Student: The target is an SCP2 domain-containing protein from Sulfurihydrogenibium.

Target sequence: MNQELHEIKSLIERINQEHISYLEGLNSKVLLEIHLKDGSSVFVEISKHGLKTVKPDLKKTIQNQVILSFKDLKKLIDNPSNILRFLTTGRVKVKGNIREIFEILENL

Starting minibinder: DDDDDDDIIILAALFIMAIFPIIQLREEKKSKNPKAKKKIKKQKESFKKLIKKLRKFSKKSSFSPRIQRILDRLEKLLNQ

Predicted complex (target, then binder):
Amino acid sequence: MNQELHEIKSLIERINQEHISYLEGLNSKVLLEIHLKDGSSVFVEISKHGLKTVKPDLKKTIQNQVILSFKDLKKLIDNPSNILRFLTTGRVKVKGNIREIFEILENL
Amino acid sequence: DDDDDDDIIILAALFIMAIFPIIQLREEKKSKNPKAKKKIKKQKESFKKLIKKLRKFSKKSSFSPRIQRILDRLEKLLNQ
Repeated sequence: MNQELHEIKSLIERINQEHISYLEGLNSKVLLEIHLKDGSSVFVEISKHGLKTVKPDLKKTIQNQVILSFKDLKKLIDNPSNILRFLTTGRVKVKGNIREIFEILENL
Repeated sequence: DDDDDDDIIILAALFIMAIFPIIQLREEKKSKNPKAKKKIKKQKESFKKLIKKLRKFSKKSSFSPRIQRILDRLEKLLNQ
């Protein structure tokens, strides 16, 4: 049984049920590619409508992507100060034109 | 070493910080769980350290004034 997949689904459900209004300023879609310890991957679309698991096909259509392991995602949630080190060492990878979400961040 | 890569790193950090850690902090404040109070304090201190690092890292960016405004707002959200 894949416990990490259950944890991810629980995280998505909590955010969608309790925090979706926080995402209302988000005008772009971001694809989150989460690598699990069993070697599989979960793809999560982030938009103003919430978070949802999606098929890998969307890598071709969603330009902005963030790629990391679930283990590292949990570390970043618990200790955000790690994010710069994780980005500079390649533990978190970013693709696309993240700059287009800059205005959204300014209006949070 | 491209300056554009540094800007992308700063923006990625801001995006990830605004979505996952800030949401988790707000969820734990709602819980009223006494054990969560200690975890919240540690998470807030880590957030404050990150904000300070991003302010310094972004000073040489051409986007520095916009980044400073985003950091000001995230700091306000952190303090409610």

Tutor: Every structure and binding outcome here is a prediction, with nothing measured.

Student: What does I to L at binder position 23 do?

Tutor: Predicted affinity stays about the same, so the starting design remains the current lead. Isoleucine rests against target I15, H19 and Y22. Leucine keeps the latter two and adds a backbone hydrogen bond to H19, while binder F20 loses target I15 and I77. The gain and losses may cancel.

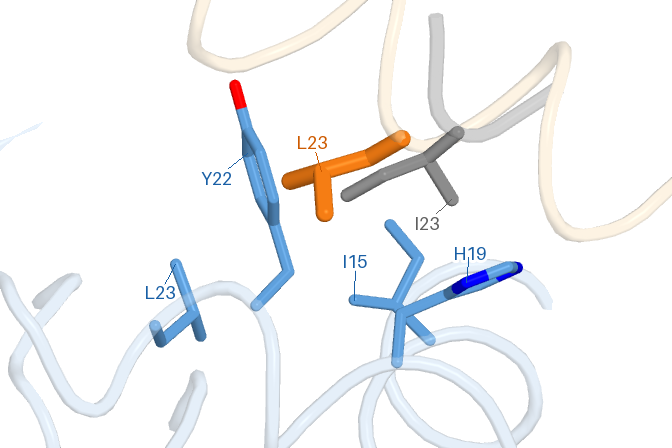
I to L at position 23, with the old side chain gray, the new one orange, and target I15, H19, Y22 and L23 blue. Dashes in these pictures mark polar contacts in a single prediction; the text follows the consensus of the predictions, so the two can differ.

Student: How about K to H at position 30 with R to N at position 66?

Tutor: Predicted affinity decreases, and the variant cannot be placed reliably on the target. Binder K30 only grazes target E18, but R66 lies against target F102 and forms a salt bridge with E106. Short, neutral asparagine cannot supply that charge pairing, though either mutation could be responsible.

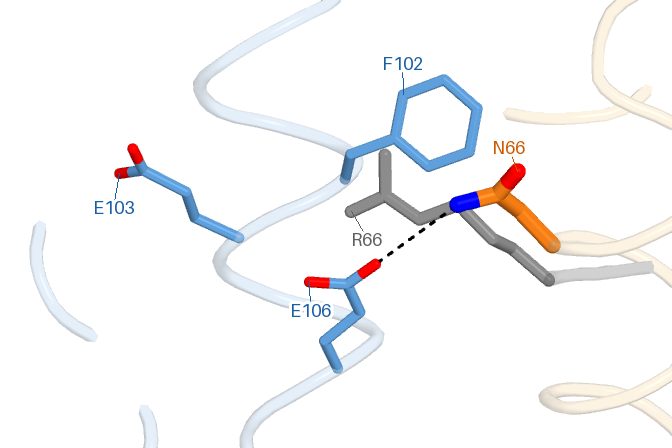
R to N at position 66, with target F102, E103 and E106.

Student: And A to G at position 13 with R to I at position 69?

Tutor: This pair decreases predicted affinity and leaves the binding geometry uncertain. Binder A13 touches target I83, whereas R69 has no consistent partner. Glycine removes the contacting methyl group and may loosen the first helix, but its effect is not isolated.

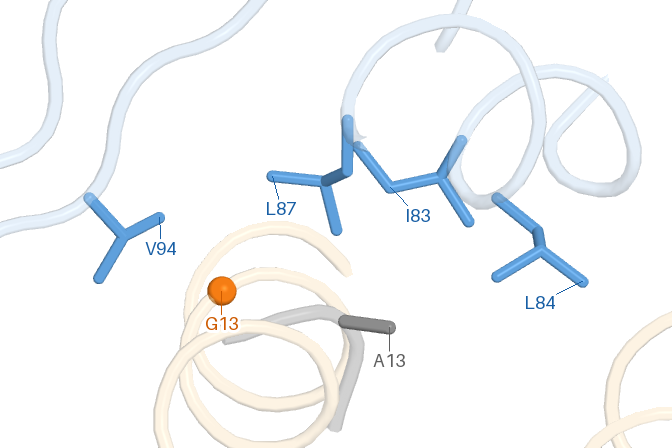
A to G at position 13, with target I83, L84, L87 and V94.

Student: What comes of P to E at position 21 with F to I at position 47?

Tutor: A decrease in predicted affinity, with no dependable model of the complex. Both original residues sit against target P80. Introducing a charge and removing an aromatic ring plausibly spoils the fit around that nonpolar proline.

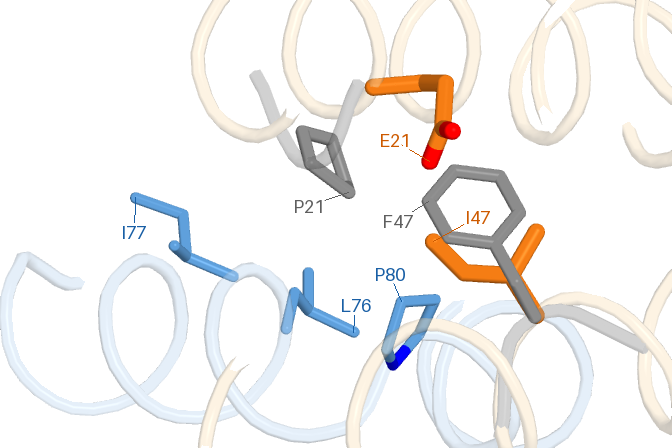
P to E at position 21 and F to I at position 47, overlaid on the earlier design's pose, with target L76, I77 and P80.

Student: What about Q to E at position 43 with R to E at position 66?

Tutor: Predicted affinity decreases, and the binder's placement is unclear. In the current lead, Q43 lies against target D78 and R66 pairs with target E106. Each glutamate would face another acid, so repulsion at either site is a reasonable inference.

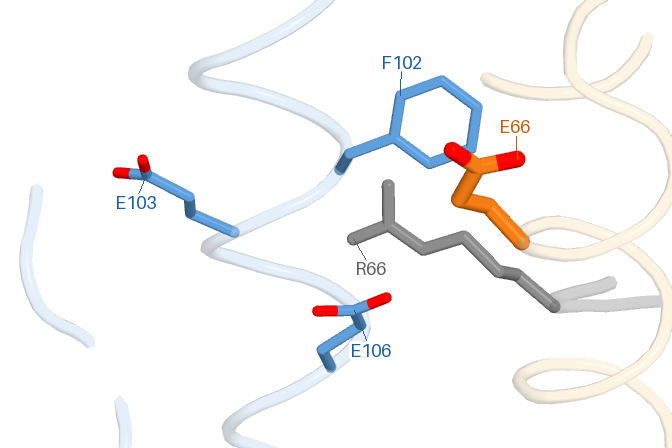
R to E at position 66, with target F102, E103 and E106.

Student: And R to I at position 66 alone?

Tutor: That is enough to decrease predicted affinity, again without a reliable arrangement. Isoleucine is hydrophobic enough for target F102 but cannot form the salt bridge to E106. Together with the asparagine and glutamate variants, this suggests that arginine's reach and positive charge matter here.

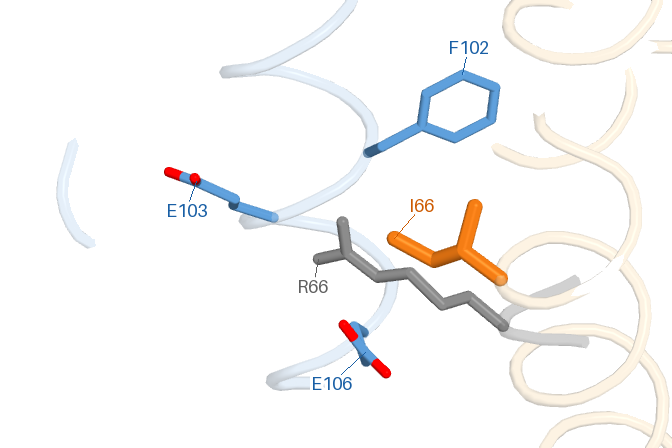
R to I at position 66, with target F102, E103 and E106.

Student: How does I to Y at position 9 with K to I at position 39 fare?

Tutor: Predicted affinity is essentially unchanged, so neither is kept. Binder position 9 shifts from target L87 to T88, and position 39 gives up its salt bridge with target D78. Binder F57 gains contact with target L84. Either the bridge contributes little or the new packing offsets its loss.

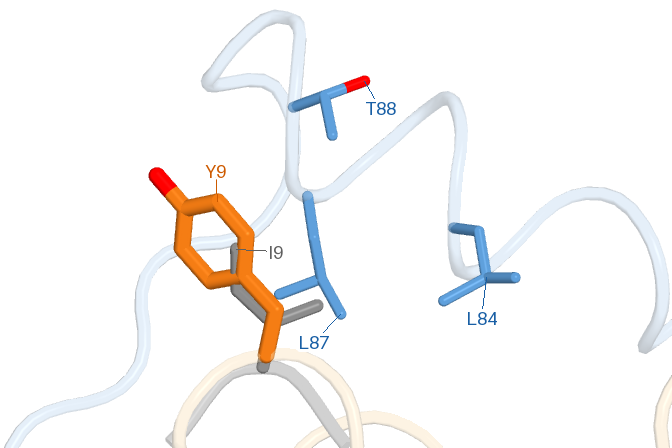
I to Y at position 9, with target L84, L87 and T88.

Student: What about Q to K at position 24 with R to Q at position 73?

Tutor: Here predicted affinity decreases. Binder position 24 touches target I77 either way. R73, however, lies against target L108 and hydrogen bonds to its backbone, while the shorter glutamine merely brushes L105 and E106. That loss may be the cause, although binder S46 also loses packing against target N79.

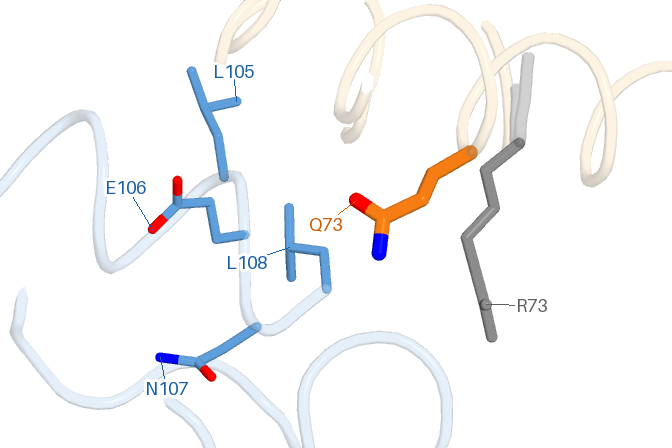
R to Q at position 73, with target L105, E106, N107 and L108.

Student: And L to S at position 11 with L to K at position 14?

Tutor: Predicted affinity decreases sharply, and no trustworthy binding mode emerges. On the binder's first helix, L11 covers target I98 and F102, and L14 covers target L105. A small polar residue and a charged one probably suit this oily patch poorly, though their shares cannot be separated.

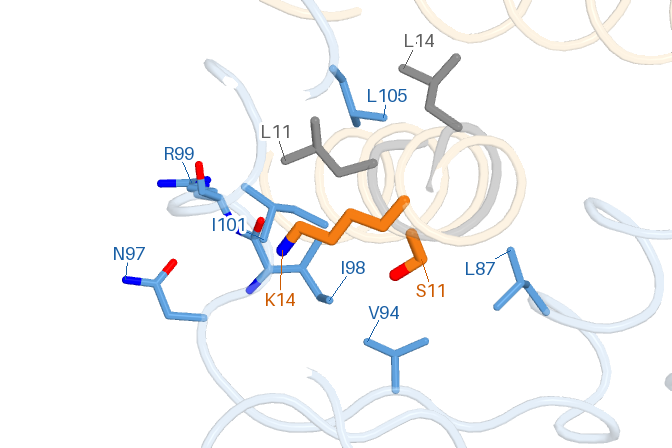
L to S at position 11 and L to K at position 14, overlaid on the earlier design's pose, with target residues including I98, I101 and L105.

Student: What does L to R at position 77 do?

Tutor: It increases predicted affinity, making this variant the current lead. The leucine, on the binder's third helix, hardly reaches target Y22. Arginine hydrogen bonds to the backbone of L108, the last residue of the target chain. A long, positive donor appears to suit that spot, even though binder I9, A13 and F20 lose some packing.

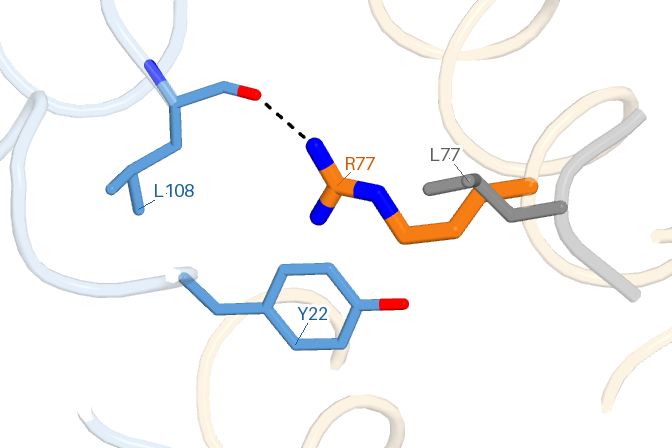
L to R at position 77, with target Y22 and L108.

Student: From there, what about A to L at position 12 with Q to W at position 43?

Tutor: There is a large decrease in predicted affinity. Binder position 12 keeps target V94 but trades L87 for I101. Position 43 keeps its hydrogen bond to the target's I77 backbone but moves from D78 to P80. Binder I16 and S46 also lose packing against target L87 and N79, respectively. Extra bulk at either position may disturb the neighbours' fit.

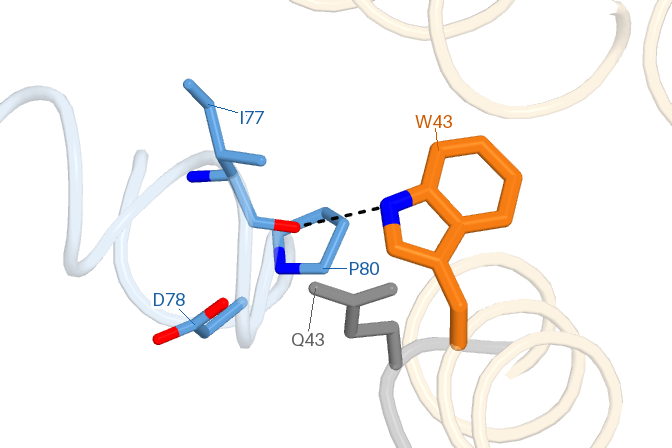
Q to W at position 43, with target I77, D78 and P80.

Student: How about I to Y at position 8 with F to L at position 20?

Tutor: Predicted affinity increases, and both mutations join the current lead. Where binder I8 touches target I98, tyrosine lies against I101 and hydrogen bonds to the backbone of V94 and G96, which isoleucine's side chain cannot do. Binder position 20 exchanges target L73 for L76, I77 and I83. Binder I16 also gains target V92, and K53 gains target L84. The new bonds, the repacking or both could explain it.

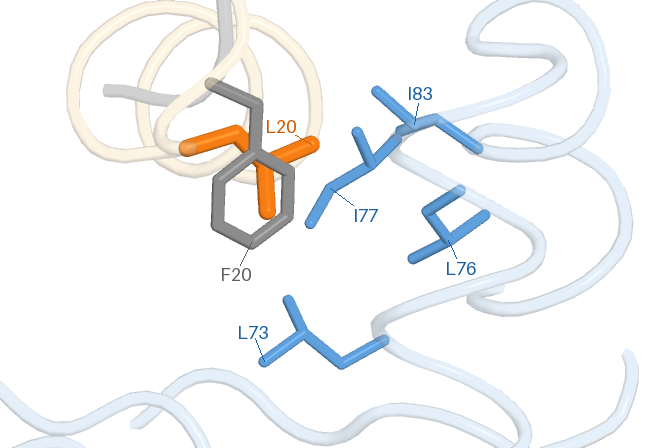
F to L at position 20, with target L73, L76, I77 and I83.

Student: And L to V at position 11 with R to K at position 73?

Tutor: The pair increases predicted affinity and is carried forward. Valine stays hydrophobic, keeping target I98 and F102 while adding I101. Lysine gives up packing against target E106 but retains hydrogen bonds to the L105 and E106 backbone and reaches that of L108. Both seem to refine the fit while preserving the chemistry, so neither gets sole credit.

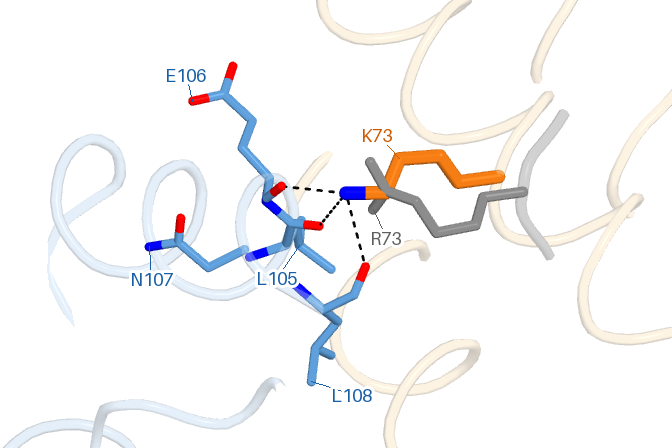
R to K at position 73, with target L105, E106, N107 and L108.

Student: What follows from I to V at position 16 with A to S at position 18?

Tutor: Predicted affinity holds roughly steady, and the current lead stays. Valine keeps target I83 and finds V66 but loses L87, V92 and V94. Serine lacks alanine's backbone hydrogen bond to target Y22. New packing by binder A13 and M17 around target I83 may compensate.

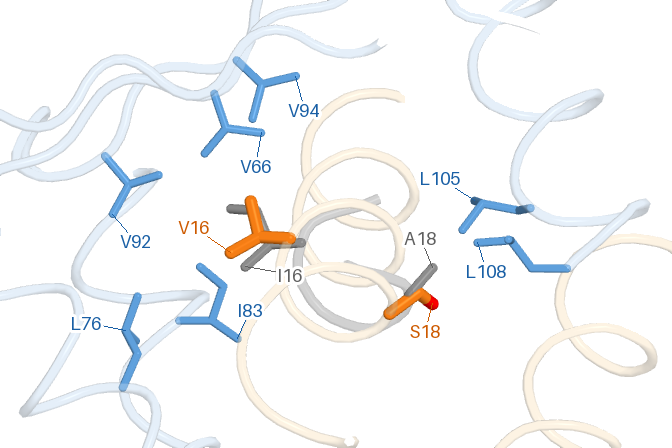
I to V at position 16 and A to S at position 18, with target residues including V66, I83, V92, V94 and L105.

Student: What about K to H at position 30 with R to K at position 77?

Tutor: Little changes in predicted affinity, so neither is adopted. Binder position 30 has no lasting target contact in either form. Like arginine, lysine at 77 rests against target Y22, and it also hydrogen bonds to the L108 backbone. Either long, positive residue seems acceptable.

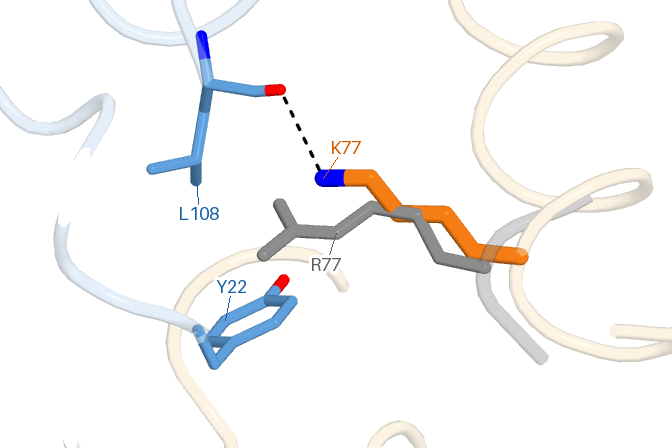
R to K at position 77, with target Y22 and L108.

Student: And I to A at position 16 with I to P at position 70?

Tutor: Predicted affinity decreases greatly. Alanine keeps target I83 but loses L87, V92 and V94, while proline keeps target L105 but loses F102 and E106. Proline may also distort the third helix, where binder K73 loses its bond to the target's L105 backbone. Both mutations strip away packing, and either could dominate.

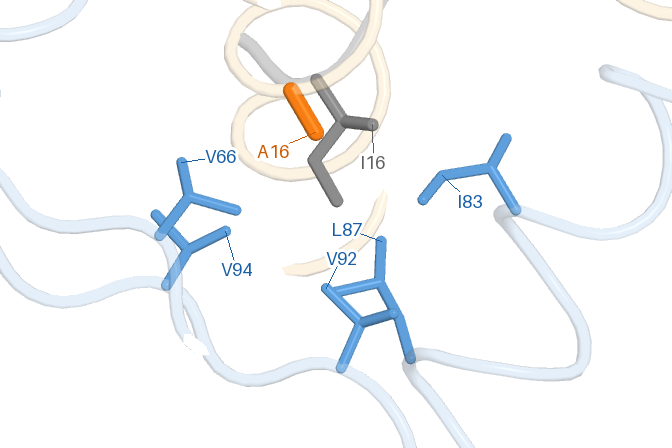
I to A at position 16, with target V66, I83, L87, V92 and V94.

Student: Which design is best overall?

Tutor: The current lead, with a large increase in predicted affinity over the start. It carries I to Y at position 8, L to V at position 11, F to L at position 20, R to K at position 73 and L to R at position 77.

Final sequence: DDDDDDDYIIVAALFIMAILPIIQLREEKKSKNPKAKKKIKKQKESFKKLIKKLRKFSKKSSFSPRIQRILDKLEKRLNQ

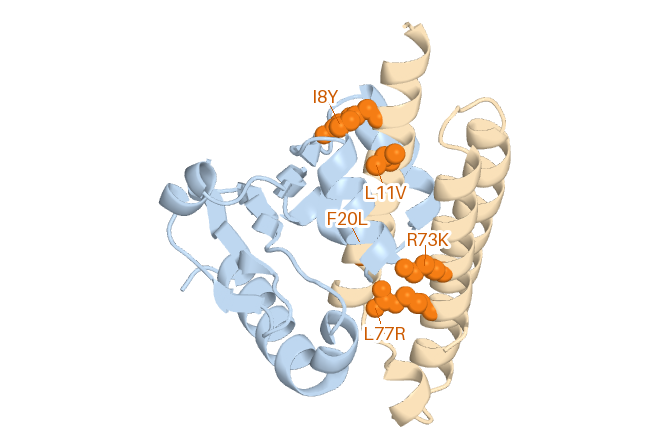
The final complex, with the target pale blue, the binder pale orange and side chains that differ from the start as orange spheres.

Student: So what does this target want from a binder?

Tutor: The predictions favor a hydrophobic first helix. Binder V11 and L14 cover the target patch from I98 to L105, A12, F15 and I16 gather around target V94, and L20 meets target L76, I77 and P80. From the other helices, F47, L50 and I70 extend this nonpolar face.

They also favor hydrogen bond donors that reach the target's backbone: tyrosine at binder position 8, and long, positive residues at 73 and 77 near the end of the target chain. Arginine is preferred at 66, beside target F102 and E106. The evidence is clearest for positions 66 and 77, where single mutations isolate the effect.

With less certainty, since the mutations come in pairs, the predictions argue against polar residues at binder positions 11 and 14, acids facing target D78 or E106, extra bulk at 12 and 43, alanine at 16, and glycine at 13 or proline at 70 within the helices.